The target was an HNH endonuclease from Halomonas, or possibly one domain of it. The binding site combined a largely nonpolar face of the N-terminal helix, a central loop, and flanking patches rich in arginine and lysine.

Target sequence: MLKSMLKIAQNTINSKTGSGYRKIYLSRYQQDEHACAGCKSTFPTSRIQVDHIIPQKHGGSNAITNLQAMCAPCNNAKSAKIDQLALKYSGAALVREIKKIYR

Starting minibinder, 74 residues: SMLNQLKATLREGSSYIAGAKTLDDAVKLSMEFEILASAIDIILMDQGRPDPGFDDVMRKFFANAERAEDKFDQ

The predicted pose of the binder on its target:
Amino acid sequence: MLKSMLKIAQNTINSKTGSGYRKIYLSRYQQDEHACAGCKSTFPTSRIQVDHIIPQKHGGSNAITNLQAMCAPCNNAKSAKIDQLALKYSGAALVREIKKIYR
Amino acid sequence: SMLNQLKATLREGSSYIAGAKTLDDAVKLSMEFEILASAIDIILMDQGRPDPGFDDVMRKFFANAERAEDKFDQ
Repeated sequence: MLKSMLKIAQNTINSKTGSGYRKIYLSRYQQDEHACAGCKSTFPTSRIQVDHIIPQKHGGSNAITNLQAMCAPCNNAKSAKIDQLALKYSGAALVREIKKIYR
Repeated sequence: SMLNQLKATLREGSSYIAGAKTLDDAVKLSMEFEILASAIDIILMDQGRPDPGFDDVMRKFFANAERAEDKFDQ
């Protein structure tokens, strides 16, 4: 039961992300301005990056719960922080440390 | 009824994560259940009808998953 439900869920996500995860995020959150998850300032959609909270290179998915809006400076700062964490942590431990800070 | 099966599975997610024997398994299960939750959200969005009870299920799931993962902190 569990494995079959997880497979269905993954296929559902994969079929939708064929349109791009930015498009999925913005179709879910259609406002003209979005708050940056980092600095909390609002920006027009054209100035927002849709960010994976847990980066894809560390196993993060395109699930909507793993996506957030960030301005470029905050997204760059997040990437730098995760690079620092990756010096000490890997795999599931790294994911845990990311979630403690950014979730 | 696929949506109902997915929702029922998500409600059991905390129990699956709590049963994990390693941090690797707990984190893997937590991320897999996030995928399941997101699939439900996509289906609800495609139907154009939000499910108000689903927000509470999600909130409880995240709180319980974090608690279960915390037991592996050393």

The binder had three helices. Helix 1 lay against the target's N-terminal helix, helix 2 ran across the site, and helix 3 offered acidic side chains to the target's Arg96, Lys99 and Lys100. Nothing was tested at the bench, so all structures and binding effects here are predictions. Each trial was compared with the reference, the best design up to that point.

## Trial 1: Two acids on helix 3

E69A/D70N was computed to be roughly neutral and was not kept. Binder Glu69 had formed salt bridges with target Arg96 and Lys99, and Asp70 with Arg96. Alanine still packed against Arg96, while asparagine only grazed Arg96 and Lys100. Binder Glu34 switched from target Arg103 to Lys99, perhaps offsetting the lost bridges.

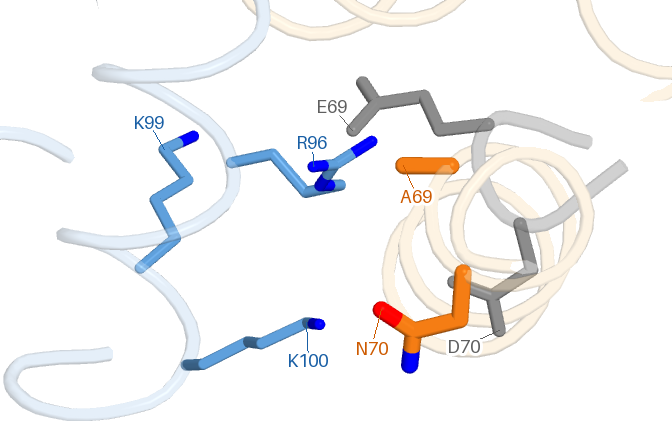
E69A/D70N near target Arg96, Lys99 and Lys100, with old side chains gray, new ones orange and target residues blue. Only one of the repeated predictions is pictured each time, with dashes for its possible hydrogen bonds; the description keeps to bonds found in a majority of the models.

## Trial 2: Position 45

With M45F, the design was expected to be a stronger binder, and it became the reference. Both side chains, late in helix 2, packed against target Arg28. A flat aromatic ring can lie against arginine's guanidinium group, which may have suited this spot better than flexible methionine.

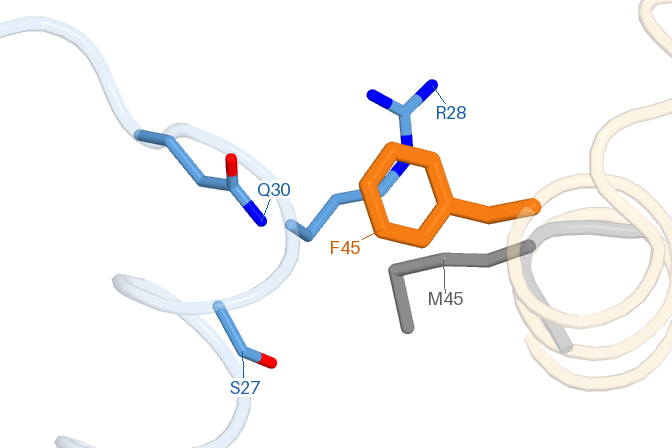
M45F beside target Ser27, Arg28 and Gln30.

## Trial 3: Facing the N-terminal helix

Y16N/L36F/A39S was computed to be unfavorable and was dropped. On binder helix 1, asparagine lost tyrosine's contact with target Leu2. On helix 2, Phe36 packed against target Met5 and Leu6 instead of Leu6 and Ala9, while Ser39 gained a hydrogen bond to the Ala9 backbone. Binder Ser38 lost its bond to the target's Ile64 backbone. Disturbed packing may have outweighed the gains, though no change was isolated.

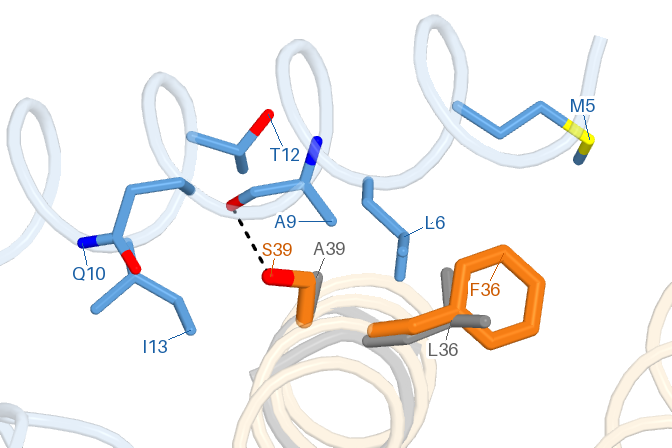
A39S/L36F against target Met5, Leu6, Ala9, Gln10, Thr12 and Ile13.

## Trial 4: Positions 16 and 43

The Y16L/I43N variant was expected to bind about as well as the reference, which stayed. Binder Leu16 only brushed target Leu2, where tyrosine had packed, and position 43 traded a faint contact with target Thr12 for one with Lys16. Both positions appeared peripheral.

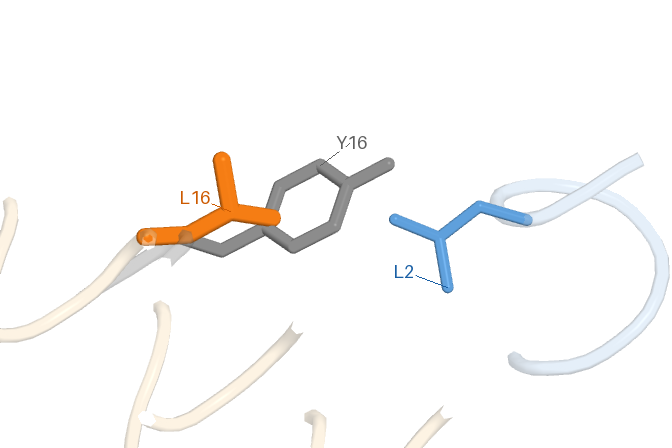
Y16L beside target Leu2.

## Trial 5: Position 66

E66D was computed to make little difference and was not adopted. Glutamate on binder helix 3 had no steady partner, whereas the shorter aspartate formed a salt bridge with target Arg103. An exposed ion pair can gain little, since both charges give up contact with water.

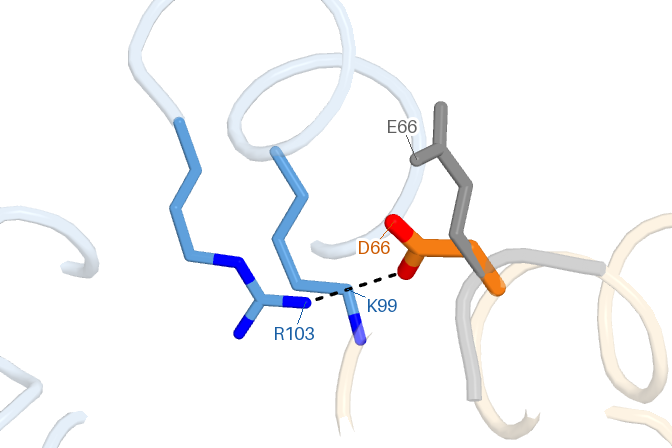
E66D near target Lys99 and Arg103.

## Trial 6: Three acidic positions

D46E/E69K/D70H was expected to give a much weaker binder and was discarded. Glu46 on binder helix 2 preserved the salt bridge to target Lys16. Lys69 and His70, however, lost the acids' bridges to target Lys99 and Arg96 and found no steady contacts. Since neutral replacements had been tolerated in trial 1, placing lysine beside this positive patch was a plausible cause.

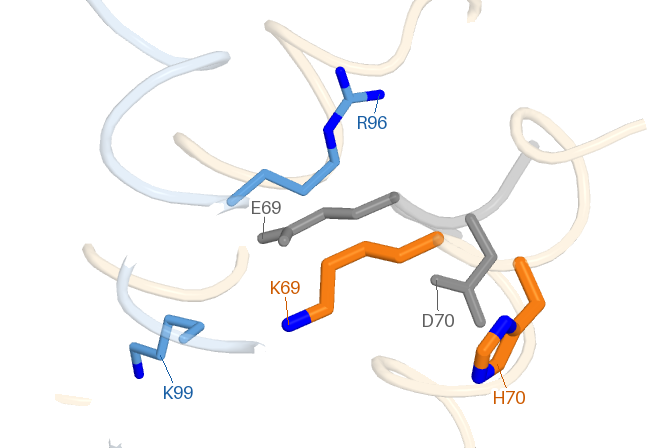
E69K/D70H near target Arg96 and Lys99.

## Trial 7: Along helix 3

D55E/F62Q/E66D was computed to be favorable, and all three changes entered the reference. Binder Glu55 lightly touched target Tyr29, where aspartate had no steady contact. Gln62 packed against target Arg103, whereas phenylalanine had rested on Thr65, and Asp66 again bridged to Arg103. A polar amide may have suited these charged surroundings. E66D alone had been neutral, so the gain probably needed at least one of its companions.

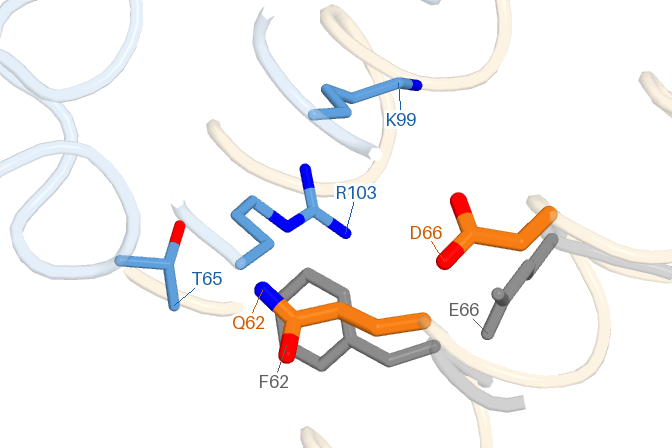
F62Q/E66D with target Thr65, Lys99 and Arg103.

## Trial 8: Positions 24, 34 and 69

For D24F/E34F/E69D, the computed effect was strongly unfavorable, and the reference stood. On binder helix 2, Asp24 had grazed target Ala92 and Glu34 had paired with Arg103. Glu69 had bridged to target Arg96 and Lys99. Replacing two acids with bulky rings and shortening another may have spoiled the fit, but the variant could not be placed reliably, leaving its contacts unknown.

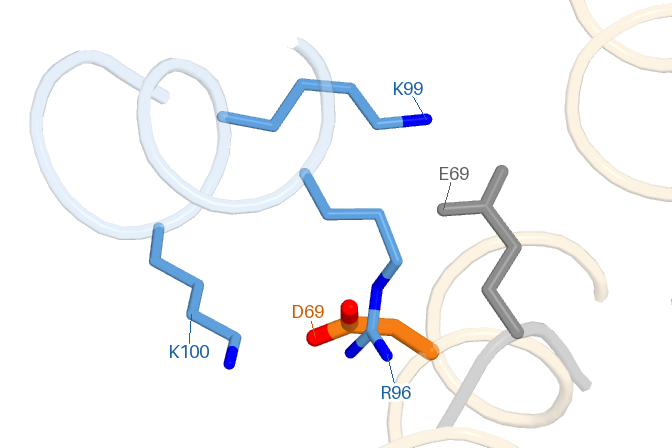
E69D near target Arg96, Lys99 and Lys100, with the variant laid onto the earlier design's pose.

## Trial 9: A change in each helix

A much weaker binder was expected from Q5E/F45W/E69N, which was set aside. Binder position 5 still only skimmed target Met5, and Trp45 packed against Arg28 as phenylalanine had. Asn69 exchanged its salt bridges for a backbone hydrogen bond with target Arg96. Binder Met31 also lost target Ile54 and Val95, suggesting a wider shift that could not be traced to one change.

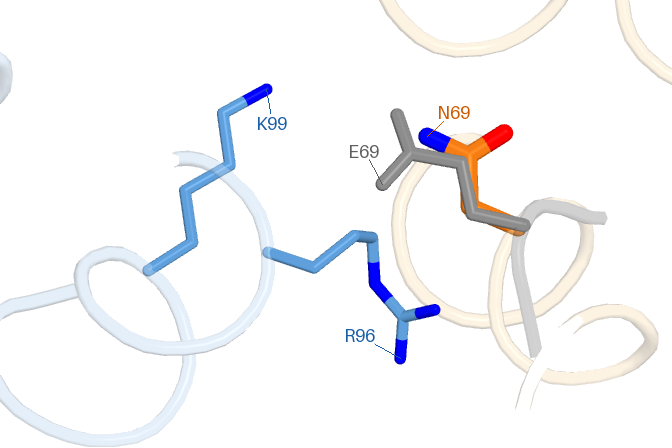
E69N beside target Arg96 and Lys99.

## Trial 10: Positions 66 and 70

D66K/D70Q was computed to be highly unfavorable and was not retained. These helix 3 aspartates had bridged to target Arg103 and Arg96 respectively, and neither replacement held a steady contact. Removing two acids and adding a lysine probably reduced attraction to the target's basic helix.

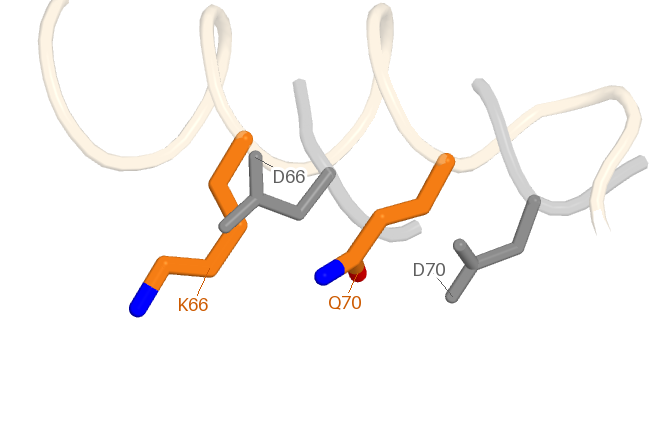
D66K/D70Q with the old binder laid onto the new pose, where no target residue is close enough to be drawn.

## Trial 11: Position 58

M58E was expected to make a far weaker binder, so methionine stayed. This helix 3 residue had packed against target Thr65, which glutamate scarcely reached, and binder Met31 lost target Ile54 and Val95. A charge may have been costly where a nonpolar side chain supported the packing.

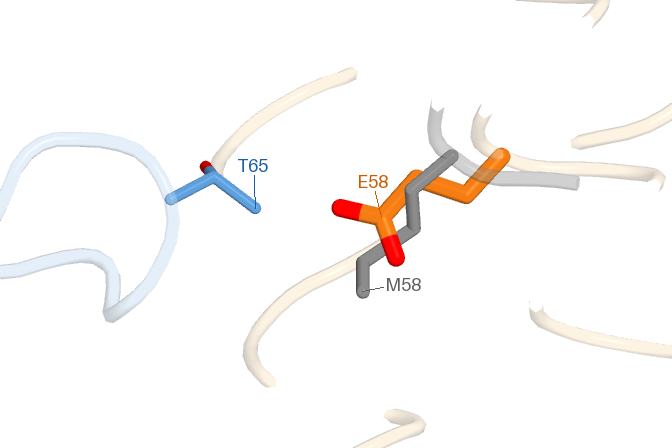
M58E beside target Thr65.

## Trial 12: Position 38

Computed to be unfavorable, S38G was also left out. Serine, midway along binder helix 2, had packed against target Ala63 and Ile64 and hydrogen-bonded to the backbone of Ile64 and Thr65. Glycine made only slight contact with target Ile13 and Ala63. Losing the hydroxyl probably released the loop, and glycine may also have loosened the helix.

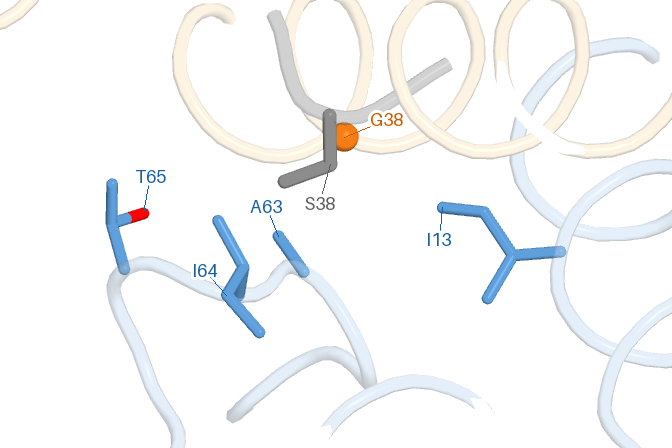
S38G with target Ile13, Ala63, Ile64 and Thr65.

## Trial 13: Positions 5 and 23

The Q5E/L23F design was expected to be a much weaker binder and was rejected. Binder Glu5 packed against target Met5, which glutamine had only grazed. Phe23, at the start of helix 2, added target Ala93 to leucine's contacts with Ala92 and Arg96. Yet binder Val27 lost target Arg96, and Met31 lost Ile54. The ring may have displaced the helix, but Q5E, also present in trial 9, could have contributed.

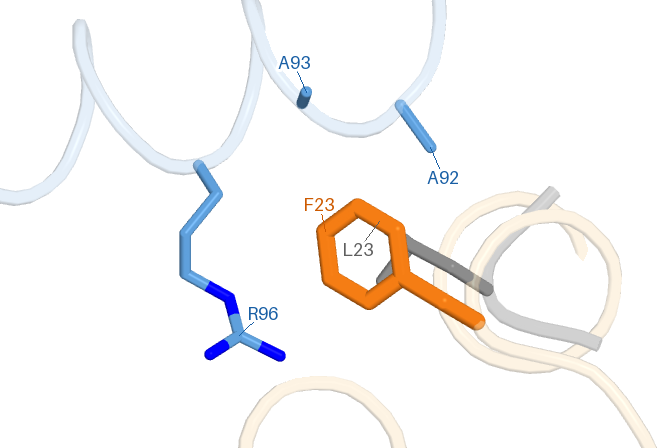
L23F against target Ala92, Ala93 and Arg96.

## Trial 14: Position 31

M31K was computed to be about neutral, leaving the reference unchanged. Methionine on binder helix 2 had packed against target Ile54 and Val95. Lysine instead hydrogen-bonded to the target's Gly59 backbone and packed against Ser61, apparently a fair exchange.

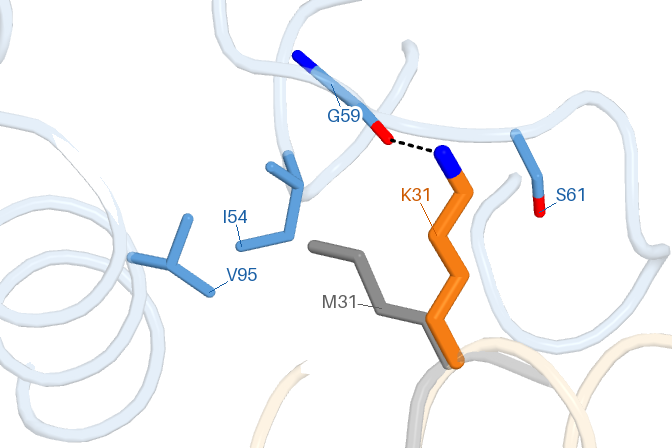
M31K among target Ile54, Gly59, Ser61 and Val95.

## Trial 15: Near the binder's ends

Q5L/D73R was expected to yield a stronger binder and was carried forward. Binder Leu5, like glutamine, made only light contact with target Met5. Arg73 packed against target Lys100 but replaced aspartate's salt bridges to Arg96 and Lys100 with nearby like charges. These contacts did not explain the gain, and neither change was tried alone.

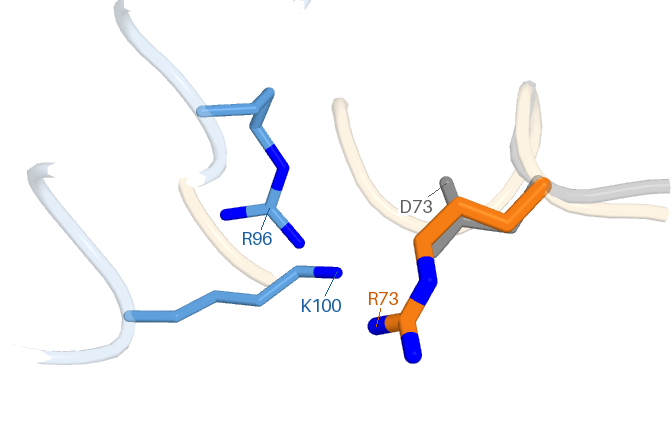
D73R near target Arg96 and Lys100.

## Trial 16: Position 24

The computed effect of D24A was strongly unfavorable, so aspartate remained. Both binder side chains only brushed target Ala92, and the contacts offered no explanation. Aspartate may have stabilized the start of helix 2 or supplied longer-range attraction to the positive target.

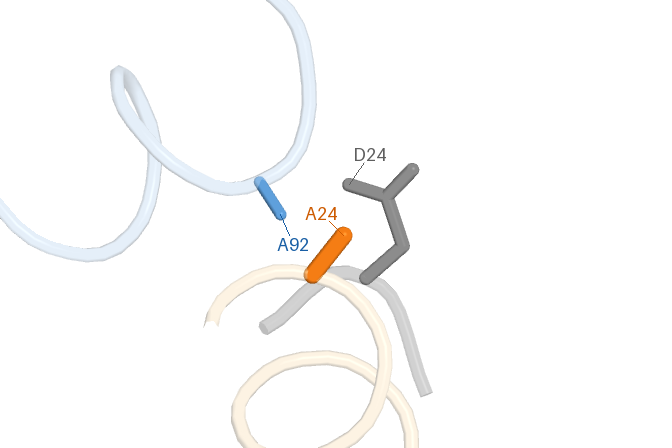
D24A beside target Ala92.

## Trial 17: Positions 45 and 69

With F45A/E69Y, the design was expected to be a far weaker binder, and neither change was kept. Binder Ala45 lost the ring's packing against target Arg28. Tyr69 rested on target Lys99 without glutamate's salt bridges, and binder Glu34 left target Thr65 and Arg103 for Lys99. Losing the ring probably mattered, given trial 2, but tyrosine's share was unknown.

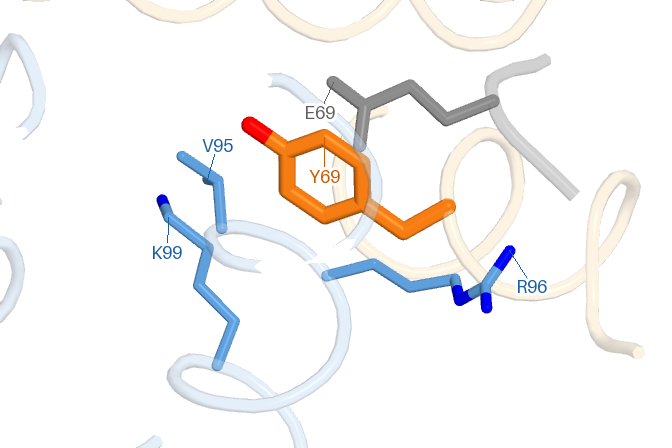
E69Y near target Val95, Arg96 and Lys99.

## The resulting design

The best design came from trial 15 and carried Q5L/M45F/D55E/F62Q/E66D/D73R. It was expected to be a much stronger binder than the start, with a confidently modelled interface.

Final sequence: SMLNLLKATLREGSSYIAGAKTLDDAVKLSMEFEILASAIDIILFDQGRPDPGFEDVMRKFQANADRAEDKFRQ

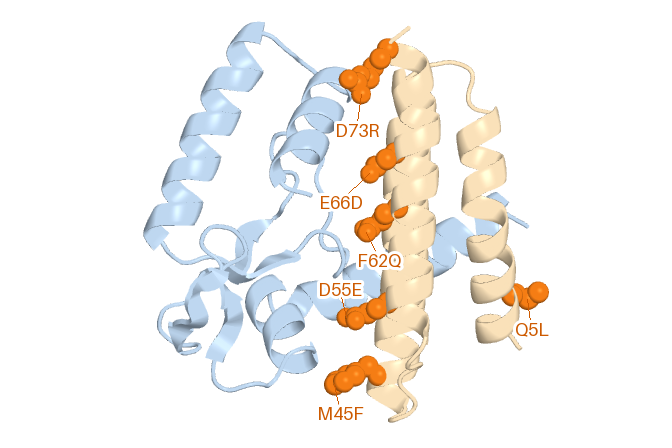
The final complex, with the target pale blue, the binder pale orange and side chains that differ from the start as orange spheres.

## What the predictions favored

Helix 2 carried most of the modelled interface, with nonpolar binder residues 23, 27, 35, 36 and 39 against the target's helices and Asp41 and Asp46 paired with target Arg28 and Lys16. Single changes gave the clearest preferences in the binder: phenylalanine at 45 against target Arg28, serine at 38 for the loop backbone, methionine over glutamate at 58, and aspartate over alanine at 24. Position 31 accepted methionine or lysine.

Facing the target's Arg96, Lys99 and Arg103, the predictions generally favored binder acids at 34, 66, 69 and 70, although alanine at 69 with asparagine at 70 was tolerated, as was arginine at 73 alongside Leu5. On the weaker evidence of combined changes, they favored avoiding lysine at 66 or 69, glutamate at 5, bulky rings at 23, 24, 34 and 36, and tryptophan or alanine at 45.